The site on bacterial ribosomal protein uL18 poses a mixed chemical problem: exposed aromatic and aliphatic side chains lie among charges and polar loops. A binder has to cover the greasy surface while compensating the polar groups it takes out of water.

Target sequence: MKSSKFLARKRRGLKAKYVIKQTNKPRLVVFRSISHIYCQVVQPSSKGDVVIAQASTVEKDLRSKLEGSKVEQAKAIGKLIAERTLNGKVSEIAFDRNGFNYHGRIKALADAAREAGLNF

Starting nanobody, numbered sequentially along the chain: QVQLVESGGGLVQAGGSLRLSCAASGFTFPIYRMNWFRRAPGKEREFVAAIDWNRGFTFYTDSVQGRFTISRDHAKNTVSLQMNSLRPEDTAVYYCAAEESEGDDLRAYWGQGTRVTVSA

A model of the two together, with the target as the first chain:
């Protein structure tokens, strides 16, 4: 039996995806796991989503350099995704929390991405 | 009890293809995300690919981008990894991992692994 928490998160994620697709802006989508955080900036297109940039705590080159709490690591990933997205000539995005609540690691990533230059 | 059973591993020549499959059963809560990880001899387990169960977003490590494709089948509760243009460096035991979600709380489960050997 599916829990009410799962259904609520699922509804939030689907609603956010629908709204962002209607604006046709690139989306910064966040994926959280127990040990890691991942994100992608995707551009909607008629042929599906195109990944413009991505970043995660599982990248080999980053693992030895990332330190601190999961929240501090999320801040580092937020800064990194912003740098990579700006290098791809994109600065305006819609933030897609993928149904997770906007706090903790999700908020830390988003705040760091804004501080590093992404507009959302 | 959640059980993950990988299949499809084997010996293949460089440049060849294999398709891995992971059958999932026994969930108490809905699947949030399915992953493939791999462990090469003498190395740590590394992330390969992931798919968000509901929304279908995919994430790949750089070394497999464009060569590997992760996909899911909701009806069969399976995740697959199509591996094309295989290289000797892809030799590893490949593990399926599932994350189930109750709200923001996540649990991870691991399969036993399936061996892929890519000969030169």
């Amino acid at each position: 039996m599916k829990s009410s928490k799962f259904l609520a998160r699922k509804r939030r994620g689907l609603k956010a995806k629908y709204v962002i697709k209607q604006t046709n802006k690139p989306r910064l989508v966040v994926f959280r796991s127990i040990s890691h955080i991942y994100c992608q900036v995707v551009q909607p297109s008629s042929k599906g989503d195109v990944v413009i940039a991505q970043a995660s705590t599982v990248e080999k080159d980053l693992r030895s350099k990332l330190e601190g709490s999961k929240v501090e690591q999320a801040k580092a990933i937020g800064k990194l995704i912003a740098e990579r997205t700006l290098n791809g000539k994109v600065s305006e995005i819609a933030f897609d929390r993928n149904g997770f609540n906007y706090h903790g690691r999700i908020k830390a990533l988003a705040d760091a991405a804004r501080e590093a230059g992404l507009n959302f | 009890q959640v059980q993950l059973v990988e299949s499809g591993g084997g010996l293949v020549q460089a440049g060849g293809s294999l398709r891995l499959s992971c059958a999932a059963s026994g969930f108490t809560f809905p699947i949030y995300r399915m992953n493939w990880f791999r462990r090469a001899p003498g190395k740590e387990r590394e992330f390969v690919a992931a798919i968000d169960w509901n929304r279908g977003f995919t994430f790949y490590t750089d070394s497999v981008q464009g060569r590997f494709t992760i996909s899911r089948d909701h009806a069969k509760n399976t995740v697959s990894l199509q591996m094309n243009s295989l290289r000797p460096e892809d030799t590893a035991v490949y593990y399926c991992a599932a994350e189930e979600s109750e709200g923001d709380d996540l649990r991870a489960y691991w399969g036993q692994g399936t061996r892929v050997t890519v000969s030169a």

All structures and effects on binding here were computational calls from a predictive model, not measurements.

## Y32D and S101E

Owing to Y32D and S101E, the complex was predicted to weaken. Tyr32 in CDR1 had rested against target Arg9 and Phe100 and hydrogen-bonded to the Arg32 backbone, while Ser101 in CDR3 bonded to target Arg9. Acids might seem suited to these arginines, but the variant could not be placed reliably, and neither edit can be blamed alone.

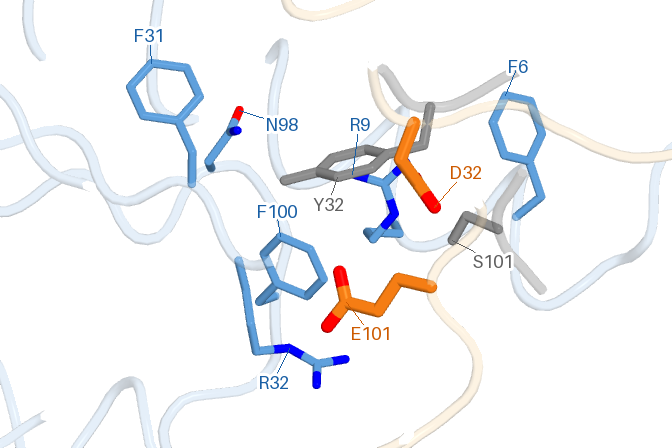
Y32D and S101E laid onto the earlier pose, with old side chains gray, new ones orange, and target residues including Arg9, Arg32 and Phe100 blue. Only one of the repeated predictions is pictured each time, with dashes for its possible hydrogen bonds; the discussion ignores those that don't recur across predictions.

## F59N

In the F59N variant, the binder's modelled hold was far weaker. Phe59 in CDR2 had covered target Tyr38, Cys39 and Gln40. No dependable pose emerged; a small amide probably replaces a ring poorly on this strand.

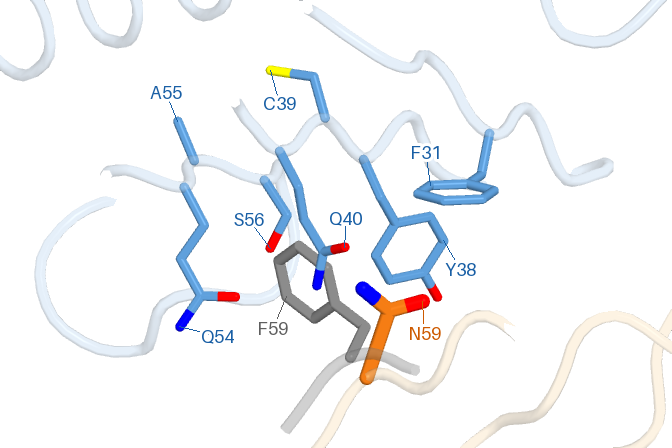
F59N beside target Tyr38, Cys39 and Gln40.

## L106I

After L106I, the nanobody was expected to bind far more loosely. Leu106 in CDR3 had nestled against target Ser33 and Ile34. Isoleucine is similarly greasy but branches nearer the backbone, so I suspect shape mattered, though its placement was uncertain.

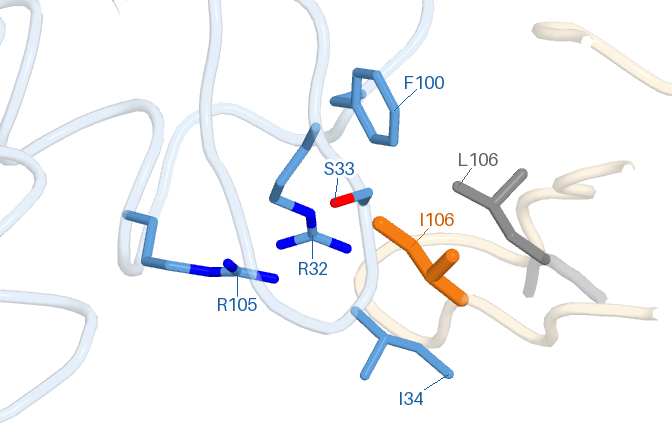
L106I near target Arg32, Ser33 and Ile34.

## S101R

Once S101R was made, predicted recognition improved, and this became the working design. The serine's bond to target Arg9 gave way to arginine hydrogen bonds with the backbone of target Asn98 and Gly99, plus packing against Phe100. Reaching that loop apparently outweighed the contacts that binder Phe29 and Pro30 lost near the target's N-terminus.

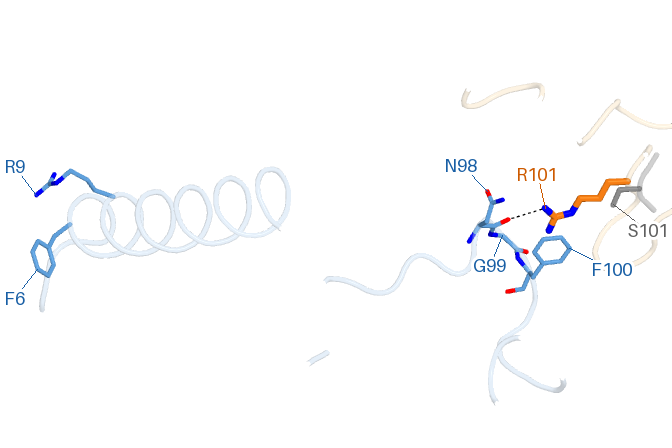
S101R with target Arg9, Asn98, Gly99 and Phe100.

## E99D and D104E

Under E99D and D104E, both in CDR3, computed affinity went down. The shortened Asp99 only grazed target Ser33. Glu104 kept the bonds to target Arg32 and Asn101 and reached Phe100, but lost the bond to His103. Binder Tyr60 gained a backbone bond to target Gln54, while binder Leu106 slipped off target Ile34. With charge conserved, side-chain length at one or both positions was the likely problem.

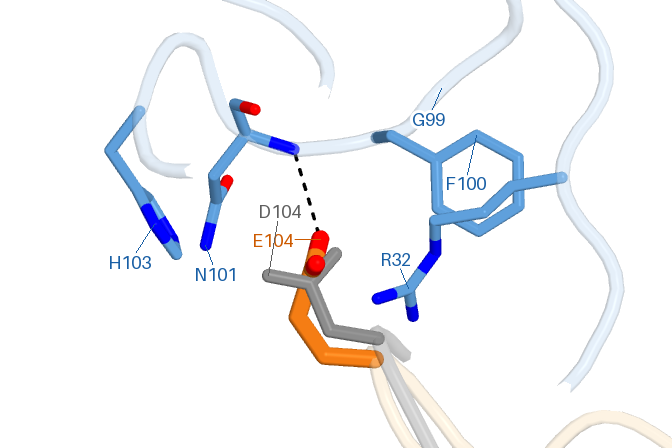
D104E among target Arg32, Phe100, Asn101 and His103.

## D104K

Owing to D104K, the modelled complex weakened sharply and had no trustworthy pose. Binder Asp104 had hydrogen-bonded to target Arg32, Asn101 and His103. Lysine's long, positive side chain cannot accept hydrogen bonds, which plausibly undid that network.

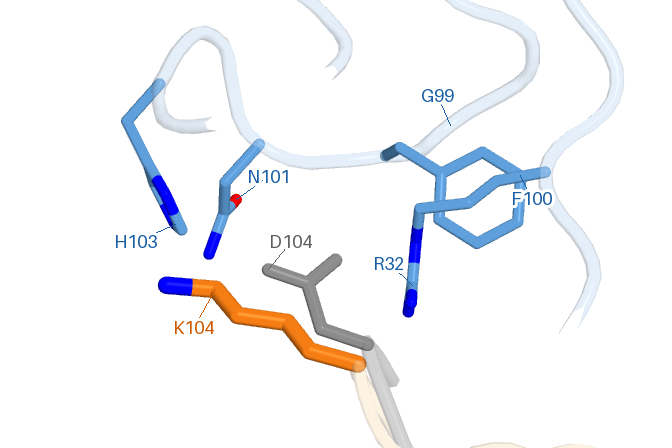
D104K laid onto the earlier pose, near target Arg32, Asn101 and His103.

## L106Y

In the L106Y variant, the predicted hold was much weaker. The working design's leucine lay along target Arg32, Ser33 and Ile34. A phenol may be too bulky there, although the model offered no credible arrangement to inspect.

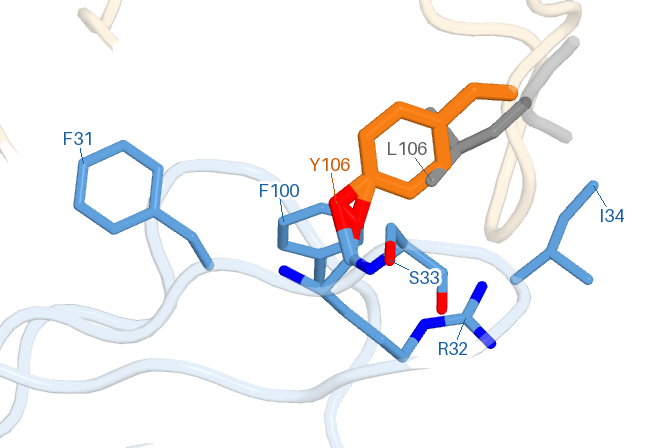
L106Y beside target Arg32, Ser33 and Ile34.

## A108P

After A108P, binding was expected to be looser. Ala108 in CDR3 had scarcely reached target Ile34, whereas proline packed against it. That added contact does not explain the loss; proline may have constrained the loop unfavorably.

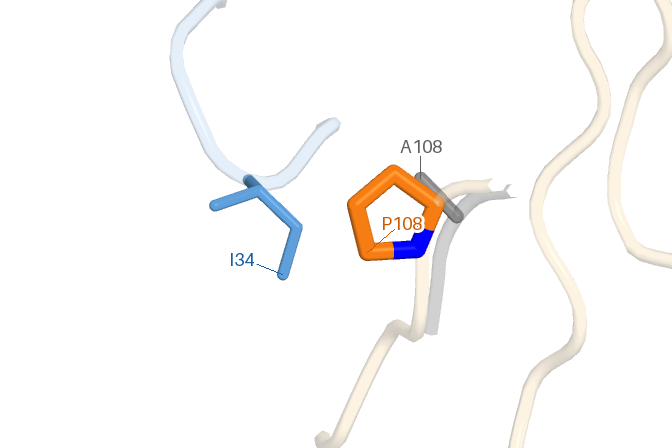
A108P next to target Ile34.

## R101L

With R101L in place, computed recognition deteriorated badly, leaving no reliable pose. Leucine could in principle still meet target Phe100, but its side chain cannot donate arginine's hydrogen bonds to the backbone of target Asn98 and Gly99. Grease alone seemed insufficient.

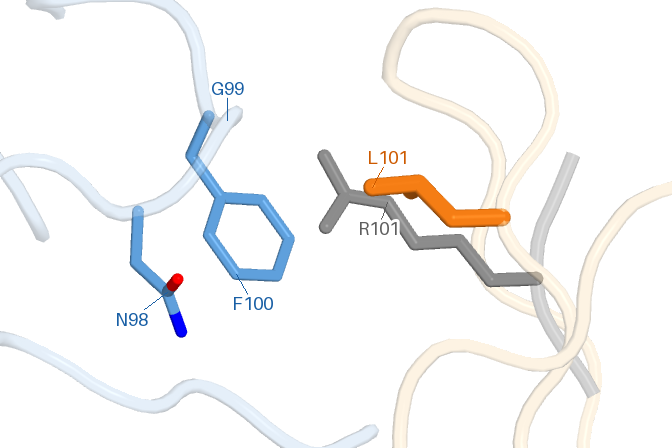
R101L facing target Asn98, Gly99 and Phe100.

## R33F and D52N

Under R33F and D52N, predicted affinity went up, and both joined the working design. Arg33 in CDR1 had touched target Tyr38; phenylalanine also reached target Phe31 and Ser33. Asn52 in CDR2 stayed against target Phe31, as aspartate had. Binder Glu99 gained contact with target Ile34, though binder Asp62 approached the like-charged target Asp61. Removing charge beside an aromatic patch may have eased its burial, but the edits' contributions cannot be separated.

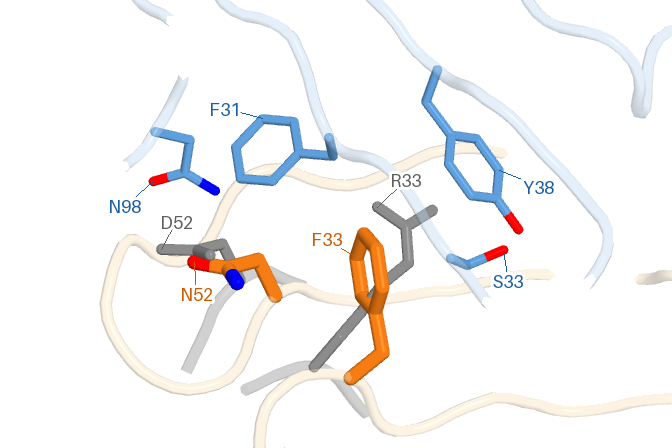
R33F and D52N around target Phe31, Ser33 and Tyr38.

## F57I and F59S

Owing to F57I and F59S, the complex was computed to weaken greatly. Both CDR2 rings had leaned on target Phe31 and Gln40, with Phe57 also covering target Val29, and Phe59 target Tyr38. The variant found no convincing placement, perhaps because smaller side chains left this sheet poorly covered.

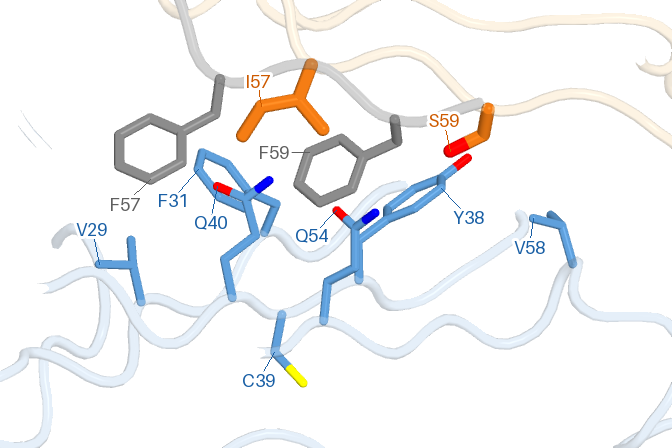
F57I and F59S over target Val29, Phe31, Tyr38 and Gln40.

## N52M and F59L

In the variant with N52M and F59L, the modelled hold was far weaker and the pose unresolved. Both original residues had contacted target Phe31. Leucine may lack the flat face suited to this patch, or methionine may have crowded it.

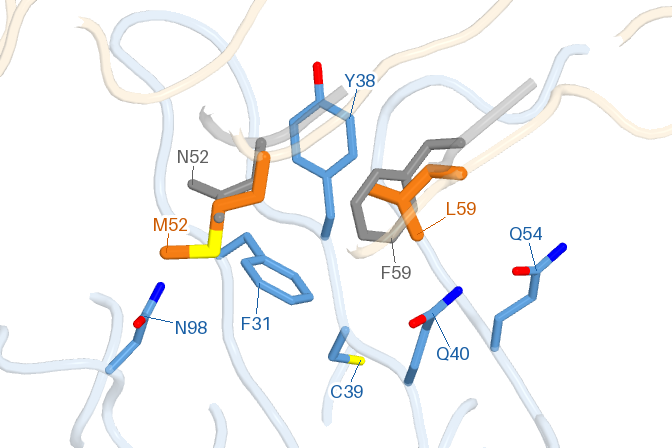
N52M and F59L near target Phe31, Tyr38 and Gln40.

## L106I and R107A

After L106I and R107A, the nanobody was predicted to bind more loosely. Ile106 retained target Ser33 and Ile34 but traded Arg32 for Phe100. Binder position 107 only brushed target Ile34 before and after, and binder Glu99 lost its packing there. The setback was milder than with L106I alone, but the working design had changed too, so R107A cannot be credited.

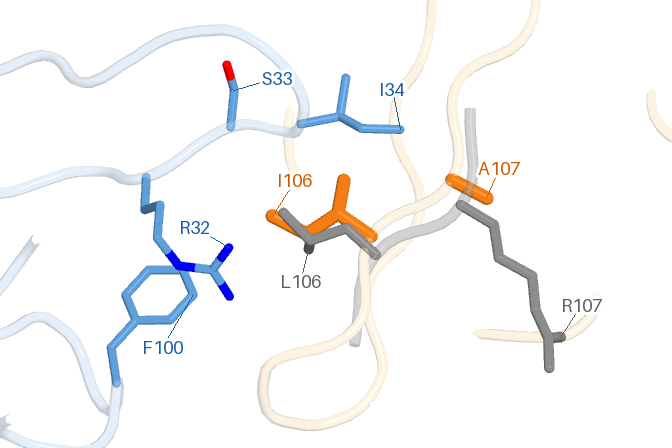
L106I and R107A with target Arg32, Ser33, Ile34 and Phe100.

## E99W

Once E99W was made, predicted recognition deteriorated severely. Binder Glu99 had lain against target Ser33 and Ile34. An indole probably needs more room than that loop allows, though no firm pose showed a clash.

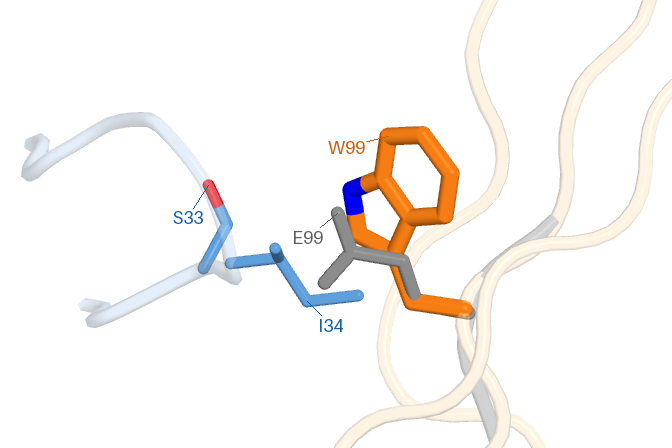
E99W laid onto the earlier pose, beside target Ser33 and Ile34.

## R101N

Under R101N, computed affinity fell steeply. The asparagine lost arginine's contacts with target Asn98, Gly99 and Phe100, merely skimming Phe6 and Arg9. Binder Asp104 also lost part of its grip on target Asn101, and binder Leu106 left target Arg32. Polarity without arginine's reach or charge apparently did not suffice.

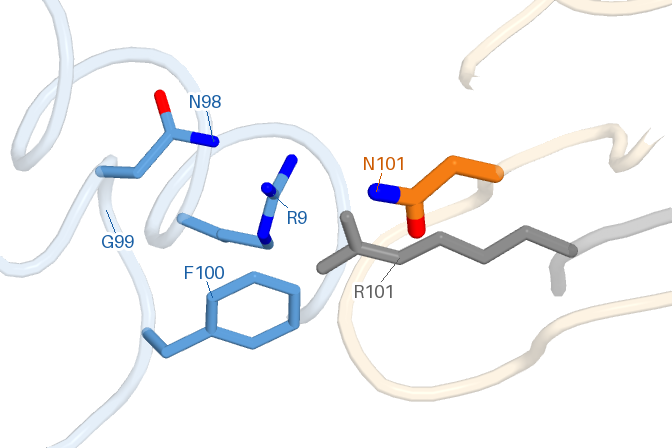
R101N with target Arg9, Asn98, Gly99 and Phe100.

## F33L

Owing to F33L, the complex was predicted to strengthen, and the edit was kept. Leucine retained contact with target Ser33 but gave up Phe31 and Tyr38. The contacts do not explain the gain; a smaller side chain may have let neighboring residues settle better.

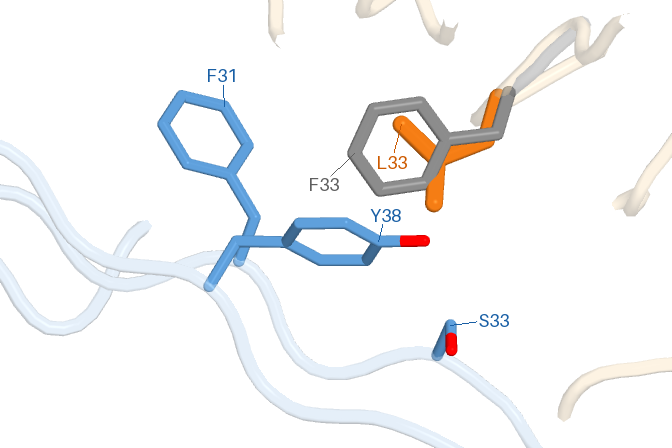
F33L beside target Phe31, Ser33 and Tyr38.

## What the predictions favor

The best design carried R33L, D52N and S101R, and was predicted to bind far better than the start.

Final sequence: QVQLVESGGGLVQAGGSLRLSCAASGFTFPIYLMNWFRRAPGKEREFVAAINWNRGFTFYTDSVQGRFTISRDHAKNTVSLQMNSLRPEDTAVYYCAAEEREGDDLRAYWGQGTRVTVSA

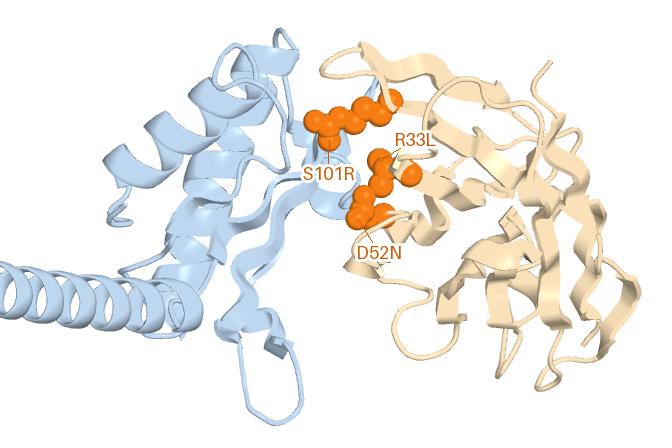
The whole final complex, with the target pale blue, the binder pale orange and side chains that differ from the start as orange spheres.

Over the target's sheet, the predictions favored keeping the binder's aromatic Phe59 and Phe57, with direct evidence only for Phe59. Nearby they preferred an uncharged pair, Leu33 and Asn52, although Asn52 was never tested alone. Binder Tyr32 against target Phe100, and binder Arg55 paired with target Asp96, also persisted in the modelled interface.

Against the target's loops, they favored a closely fitted CDR3: Arg101 as a long hydrogen-bond donor, Asp104 as a short acceptor, Leu106 for its shape, and Glu99 alongside it. Changes to avoid were shrinking the CDR2 rings, shortening residue 101, reversing the charge at 104, adding bulk at 99 or 106, β-branching at 106, and proline at 108.